Target, the tail terminator of a Caudoviricetes phage: MVEVVEPPDGETLAVQYLAALLAGQPGFESVEVSGSLASEDPDFEPPAEAVVVRGTGGAPRDVLVTDAQITLTAWAATPGAEIRAGEIARRCAALMVAAERLGFMAGTACTRVQVFSVPYNDPDPTTGRARYSATYGVSLRGHVVRV

Starting design, a 77-residue minibinder: MSKSKREKEKARLRYLLKRYKRSLAESIEKRAYFLELRKDPDAEESQEDIQEKITVFTIYIAFNNKMIAKTKRKLAQ

Computed backbone of the complex, before any changes:
Amino acid sequence: MVEVVEPPDGETLAVQYLAALLAGQPGFESVEVSGSLASEDPDFEPPAEAVVVRGTGGAPRDVLVTDAQITLTAWAATPGAEIRAGEIARRCAALMVAAERLGFMAGTACTRVQVFSVPYNDPDPTTGRARYSATYGVSLRGHVVRV
Amino acid sequence: MSKSKREKEKARLRYLLKRYKRSLAESIEKRAYFLELRKDPDAEESQEDIQEKITVFTIYIAFNNKMIAKTKRKLAQ
């Protein structure tokens, strides 16, 4: 019998974390959070206020912990809504950093959150919709599986 | 929706359902741990920090239950 460590699914964990906490934040209840698998549909368009979470890589840190790289894009409804897209992005930044203090992301142990890019203005070139992007490294514990 | 696309969507939904159920179980366990820790006058964490975690895991439990129900409905379509 062998025990192995299954790396965490950082993208899904970040989606669950942000969706749950944004739903409880006054002024951000309308923000829908989704992962990259929802955007595989060529007809998919982010809702009027949305955060799209994309796992963009990472590296193992040790046998138990993976440093997952997570890119967030925060969307507002129209090209002129840049202030709103920035507000959504900054609230998500605060929530991502808070995961380190809490010690968990969606119930998975989270030991560190590293900011690789603070939110920056990144309007969608196709639609012109207001959008901000940010990138984080999150250190997440895998779980032991007996094989 | 094509057959292949529908099969991919069902696979995605089954994966998400598995993840939501796992997150629910972990959140229940973590919340129970901190509820017990709150009763311990010798706990090293402050009561404010313990309560914050109880609150966060209560939010996670509610969210995961909602998403499990939603995902099951989508799979039944």

The site combined a helical stretch of the target (Q16, Y17, A19, A20, L21) with a patch running from R101 and L102 into a loop that carried F104, A106 and G107. The binder's second helix lay across this largely nonpolar surface, while its first helix added polar contacts with target D9, Q16 and D41. All structures and binding effects described here were computed, not measured in a laboratory.

Each mutation was made in the binder and judged against the reference, meaning the best design up to that point.

## Mutant 1: position 53

Relative to the starting design, K to V at position 53 made the predicted interaction weaker. K53, on the second helix, had rested against target L102. The mutant could not be placed reliably on the target, so a loss of reach with the shorter valine was only a possible explanation. K53 was kept.

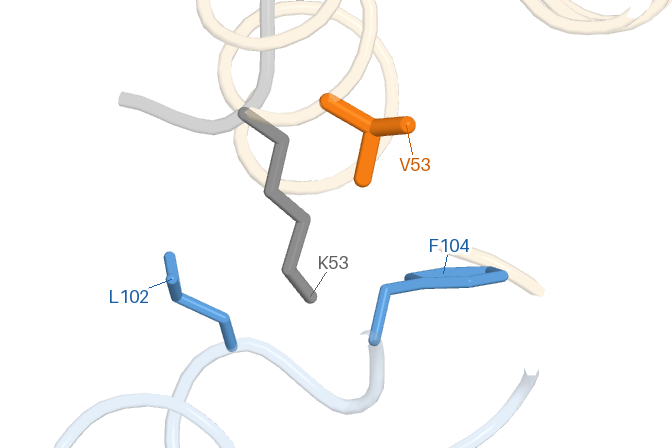
K to V at position 53 beside target L102 and F104, with the old side chain gray, the new one orange and target residues blue. These views use one predicted model apiece and draw its polar contacts as dashes; the text goes by what most predictions agree on, which may be fewer bonds.

## Mutant 2: position 57

F to L at position 57 was predicted to improve binding greatly. Phenylalanine had touched target F104 and G107, whereas leucine touched only F104. On the binder's first helix, S23 gained a hydrogen bond to the backbone of target A106, and E26 met target G107 and hydrogen-bonded to T108, although binder F34 lost target F104. The smaller side chain may have let this loop settle closer to the first helix. This mutant became the reference.

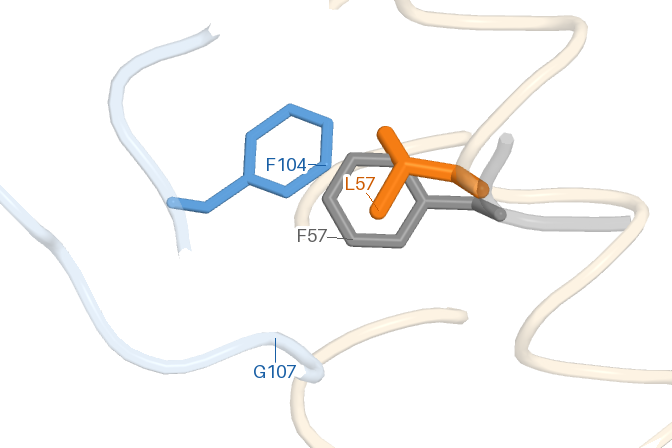
F to L at position 57, with target F104 and G107.

## Mutant 3: position 63

The model suggested that F to E at position 63 hindered recognition of the target. The ring, on the second helix, had covered target A19 and A20, but glutamate reached only A20. A charged group was probably a poor partner for these methyl side chains, and a new hydrogen bond from binder R22 to target H143 did not compensate. F63 stayed.

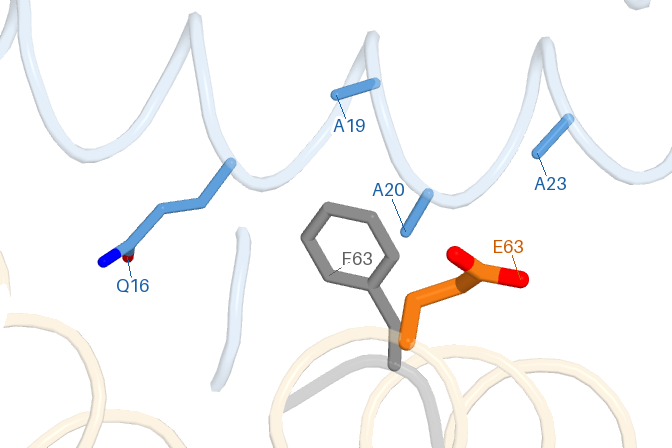
F to E at position 63, with target Q16, A19, A20 and A23.

## Mutant 4: position 30

Following K to L at position 30, the modelled complex was about equally stable. Both side chains lay against target F104 and G107 from the first helix, suggesting that lysine served here through its hydrocarbon stem more than its charge. The reference was unchanged.

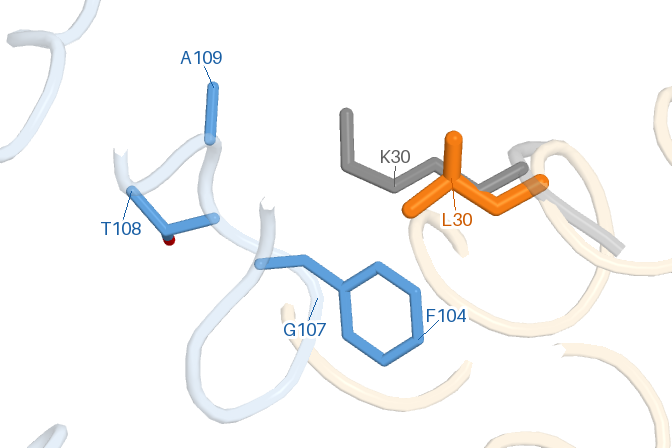
K to L at position 30, with target F104, G107, T108 and A109.

## Mutant 5: position 23

Compared with the reference, S to N at position 23 weakened the computed interaction. Serine, on the first helix, had hydrogen-bonded to target Q16 and the backbone of A106, and asparagine kept only the Q16 bond. Binder Y60 also traded target Y17 and F104 for Q16, while binder R22 bonded to target H143. The larger amide may have disturbed a closely fitted junction. S23 was retained.

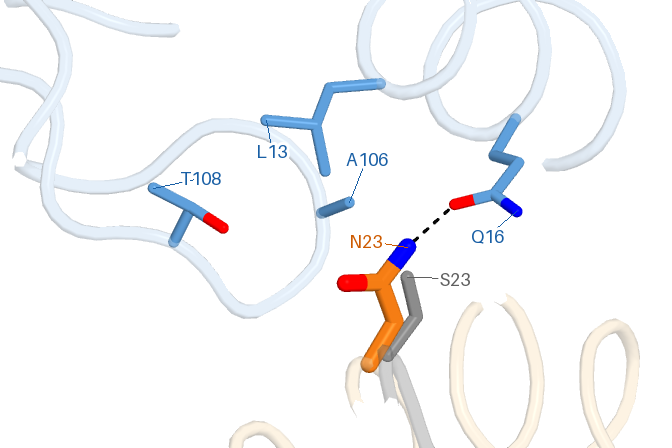
S to N at position 23, with target L13, Q16, A106 and T108.

## Mutant 6: position 30

K to N at position 30 probably impaired binding, according to the prediction. Asparagine formed a hydrogen bond to the backbone of target G107 but gave up lysine's packing against F104 and G107. Since leucine had been tolerated, nonpolar surface seemed more useful here than that bond. The mutation was dropped.

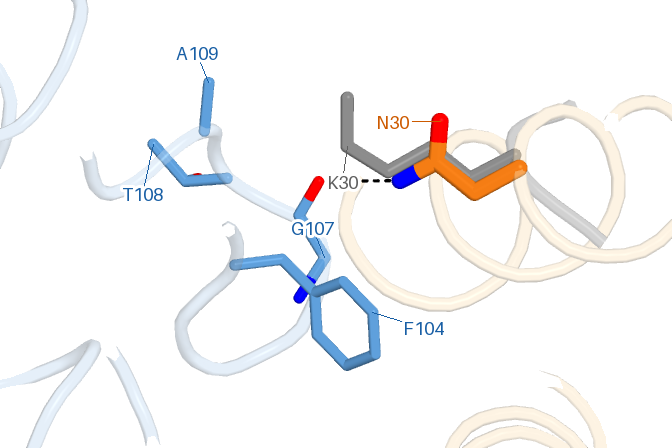
K to N at position 30, with target F104, G107, T108 and A109.

## Mutant 7: position 60

The model indicated that Y to R at position 60 severely hindered recognition. Tyrosine, on the second helix, had sat among target Y17, A20, L21, F104 and A106, bridging both parts of the site. No dependable arrangement emerged for the mutant, but burying a charge in such nonpolar surroundings would plausibly be costly. The reference stood.

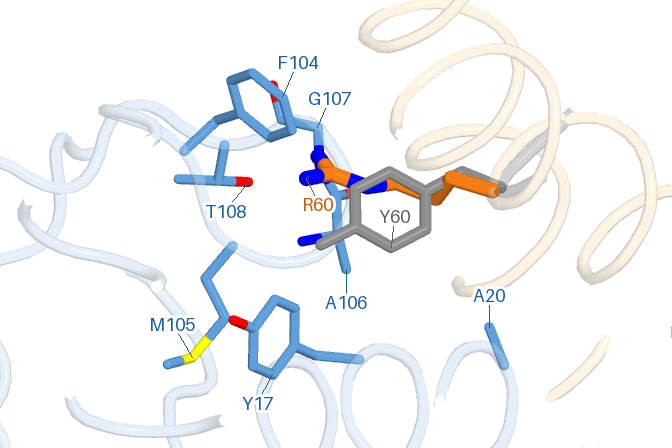
Y to R at position 60, laid onto the earlier design's pose, with target residues including Y17, A20, F104 and A106.

## Mutant 8: position 53

After K to A at position 53, the predicted complex was far less stable. Lysine had contacted target L102 and F104 in this reference. Alanine retained only F104, and binder K30 also lost target G107. A methyl group was apparently too short to cover L102, and lysine was kept.

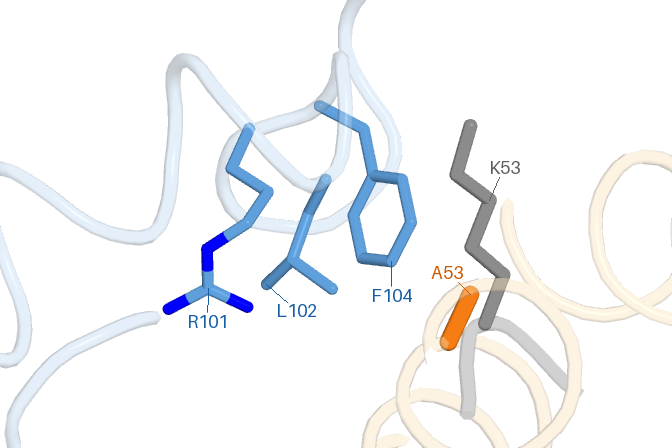
K to A at position 53, with target R101, L102 and F104.

## Mutant 9: position 30

Relative to the reference, K to M at position 30 left the predicted interaction about as strong. Methionine held target F104 but not G107, and binder K53 gained a hydrogen bond to the backbone of target L102. Like leucine, methionine seemed an adequate substitute for lysine's stem, but it was not carried forward.

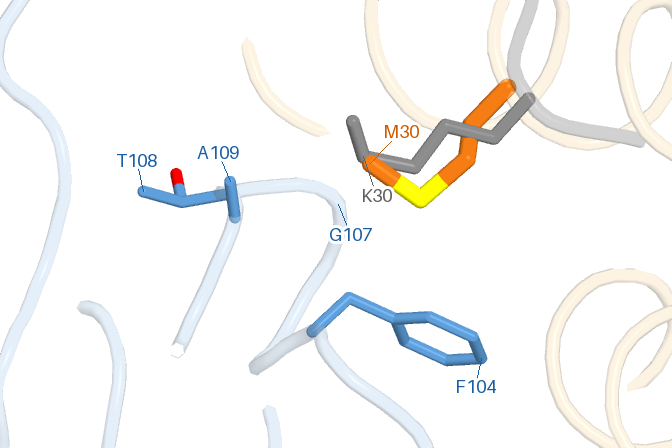
K to M at position 30, with target F104, G107, T108 and A109.

## Mutant 10: position 60

Y to M at position 60 was predicted to improve binding. Methionine kept tyrosine's contacts with target Y17, A20 and A106 and lost those with L21 and F104. The contacts alone did not explain the gain, though a flexible nonpolar chain may have fitted more easily than a rigid ring. This mutant, carrying L57 and M60, became the reference.

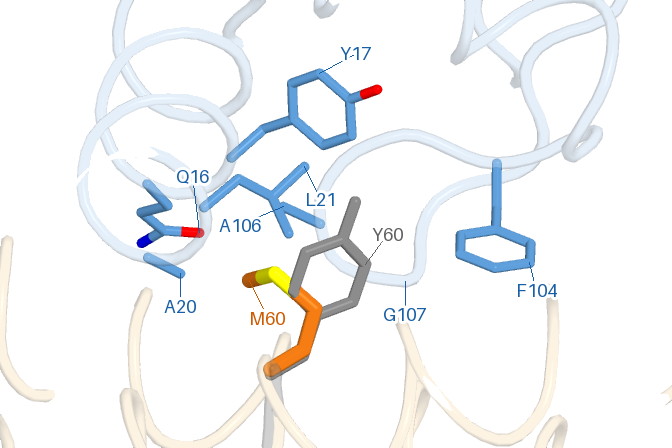
Y to M at position 60, with target residues including Y17, A20, L21, F104 and A106.

## Mutant 11: position 26

The model suggested that E to F at position 26 enhanced recognition. Glutamate had touched target G107 and hydrogen-bonded to T108. Phenylalanine spread across F104, G107 and T108, and this broader nonpolar cover probably outweighed the lost bond.

Elsewhere, binder M1 and K5 gained contact with target E40, and binder E9 with target S39. Binder S23 lost its bond to target A106, and binder K30 lost its packing on target F104 and its bond to G107. F26 joined L57 and M60 in the reference.

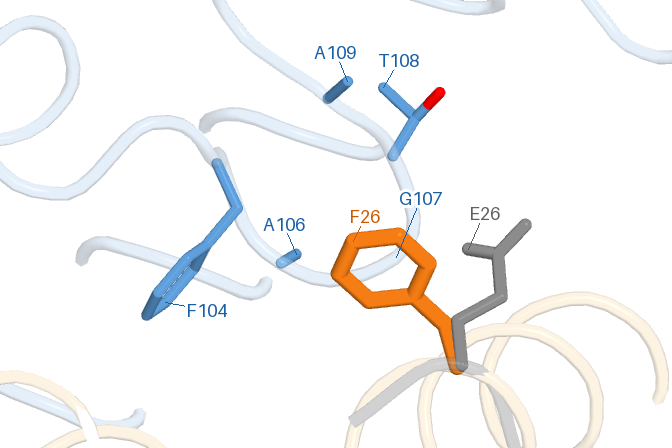
E to F at position 26, with target F104 and A106 to A109.

## Mutant 12: position 5

Following K to R at position 5, the computed complex was about as stable as before. Arginine, early in the first helix, preserved lysine's contact with target E40 and added a salt bridge to it, while binder M1 lost target D41. Water competes for surface charges, which may explain why the bridge brought no clear benefit. K5 stayed.

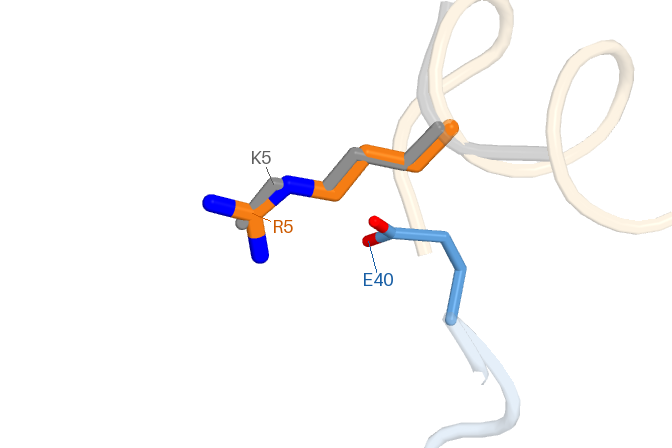
K to R at position 5, with target E40.

## Mutant 13: position 1

Against the reference, M to W at position 1 made the predicted interaction neither clearly stronger nor weaker. Either residue, at the binder's looped tip, lay on target E40, D41 and P42. Binder K5 lost target E40, and binder R22 lost target H143. The large ring seemed to offer little to this acidic loop and was not adopted.

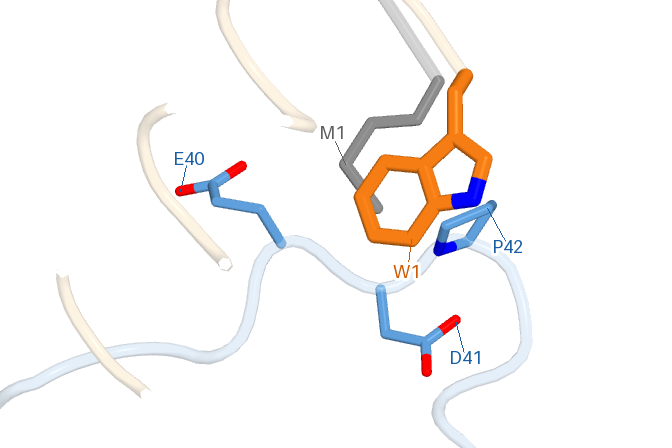
M to W at position 1, with target E40, D41 and P42.

## Mutant 14: position 53

K to S at position 53 was expected to impair binding. Where lysine had leaned on target L102, serine only grazed L102 and F104, again suggesting insufficient reach. Binder F26 gained target A106, but binder M1 came away from target E40, D41 and P42. The reference was retained.

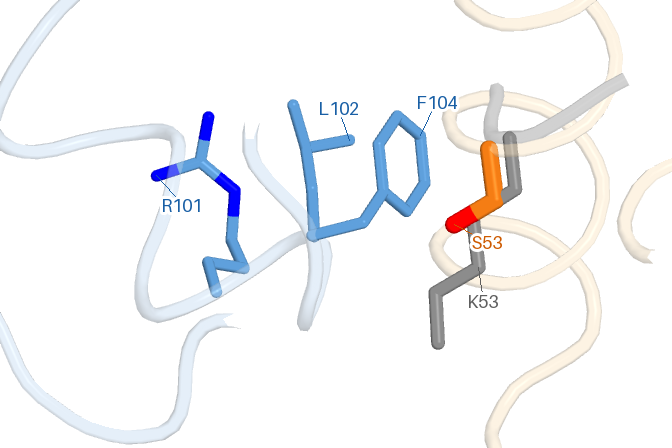
K to S at position 53, with target R101, L102 and F104.

## Mutant 15: position 57

In the model, L to F at position 57 greatly hindered recognition. Both residues contacted target F104, and binder M1 lost target E40, D41 and P42. The local contacts did not account for so large an effect, but the reversal agreed with mutant 2 and supported the idea that the ring was too bulky. L57 remained.

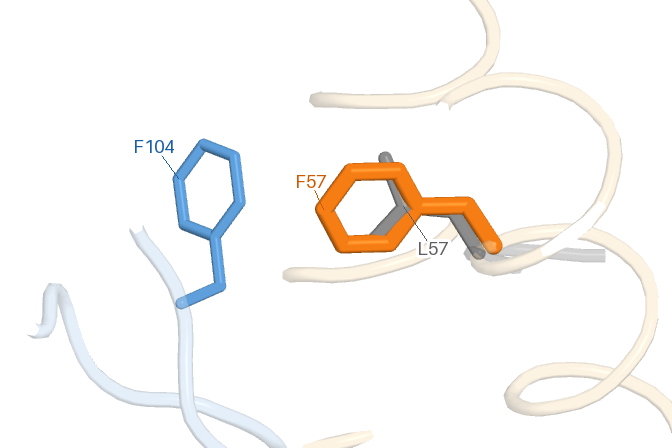
L to F at position 57, with target F104.

## Mutant 16: position 53

With K to V at position 53, now in the background of F26, L57 and M60, the modelled complex was less stable. Valine still touched target L102, as lysine had, while binder M1 lost the target's E40 to P42 loop. Simply touching L102 was apparently not enough, and valine was set aside.

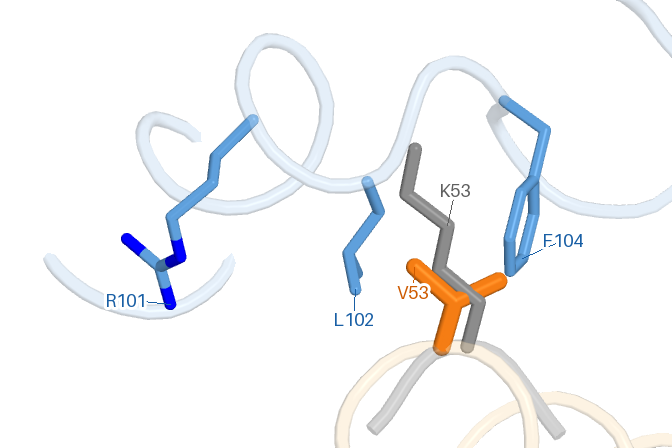
K to V at position 53, with target R101, L102 and F104.

## Mutant 17: position 63

Relative to the reference, F to V at position 63 made the predicted interaction much weaker. Valine kept target A20 but lost A19, as glutamate had, and binder M1 again lost its loop contacts. The position thus seemed to need size as well as nonpolar character, and valine's modest helix propensity may have added to the cost. F63 was kept.

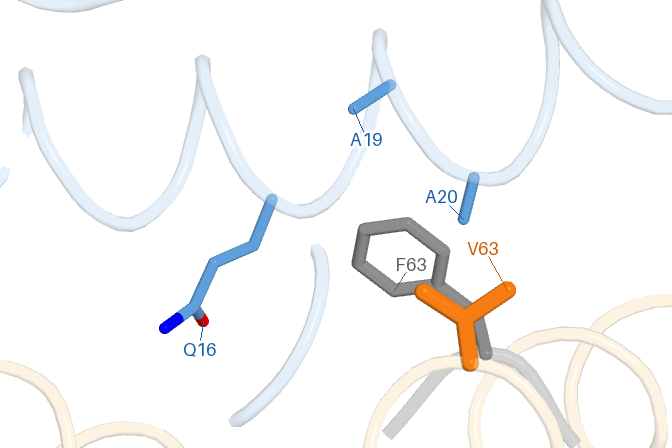
F to V at position 63, with target Q16, A19 and A20.

## Mutant 18: position 52

E to D at position 52 probably made little difference to computed binding. The shorter acid, on the second helix, maintained the salt bridge to target R101 but no longer lay against L102, while binder F26 gained target A106. Glutamate's extra length appeared dispensable. The reference did not change.

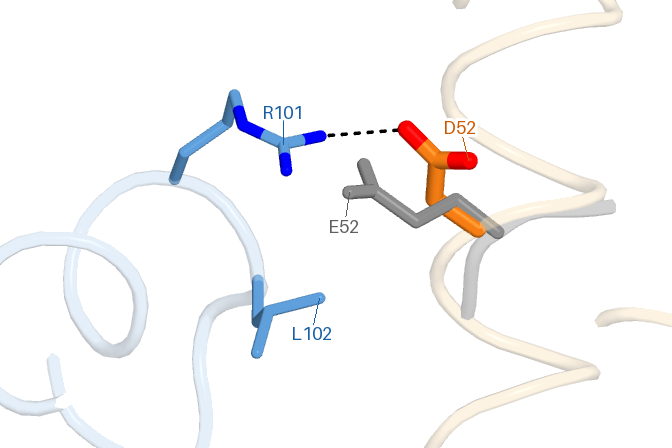
E to D at position 52, with target R101 and L102.

## Mutant 19: position 53

The model suggested that K to Q at position 53 hindered recognition. Glutamine preserved lysine's contact with target L102 and added a hydrogen bond to its backbone. Binder S23 regained its bond to target A106, but binder M1 lost target E40, D41 and P42. The local contacts did not explain the decline. Lysine's length, its charge or both may have mattered, and it was retained.

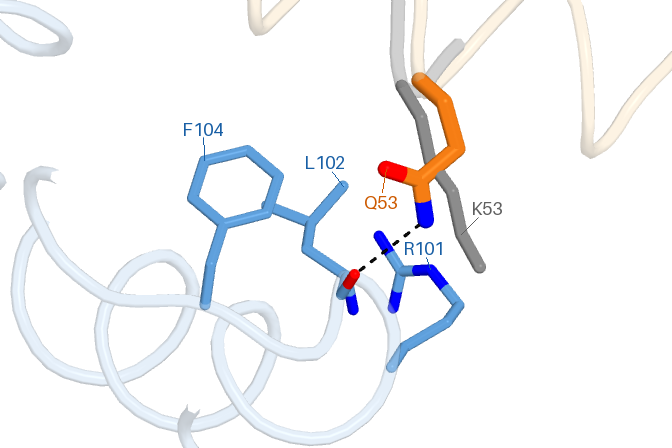
K to Q at position 53, with target R101, L102 and F104.

## What the predictions favored

The best design was mutant 11, which combined F to L at position 57, Y to M at position 60 and E to F at position 26. It was predicted to bind far better than the start, with a confidently modelled interface.

Final sequence: MSKSKREKEKARLRYLLKRYKRSLAFSIEKRAYFLELRKDPDAEESQEDIQEKITVLTIMIAFNNKMIAKTKRKLAQ

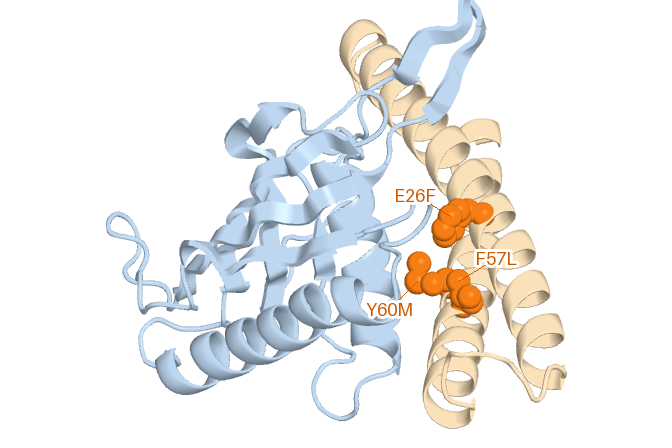
The whole final complex, with the target pale blue, the binder pale orange and side chains that differ from the start as orange spheres.

The predictions favored a nonpolar core with side chains sized to each position. On the binder's second helix, this meant leucine at 57 against target F104, methionine at 60 against target A20 and A106, and phenylalanine at 63 over target A19 and A20. Lysine at 53, beside target L102, outperformed every replacement tried. On the first helix, they favored phenylalanine at 26 over the target's F104 to T108 loop, a small serine at 23, and a side chain with ample hydrocarbon at 30 (K, L or M).

The binder's edges were more permissive, accepting M or W at 1, K or R at 5, and E or D at 52. The predictions argued against arginine at 60, glutamate or valine at 63, phenylalanine at 57, shorter uncharged residues at 53, and asparagine at 23 or 30. An added hydrogen bond or salt bridge was no assurance of better predicted binding, and this target appeared to reward close nonpolar fit more.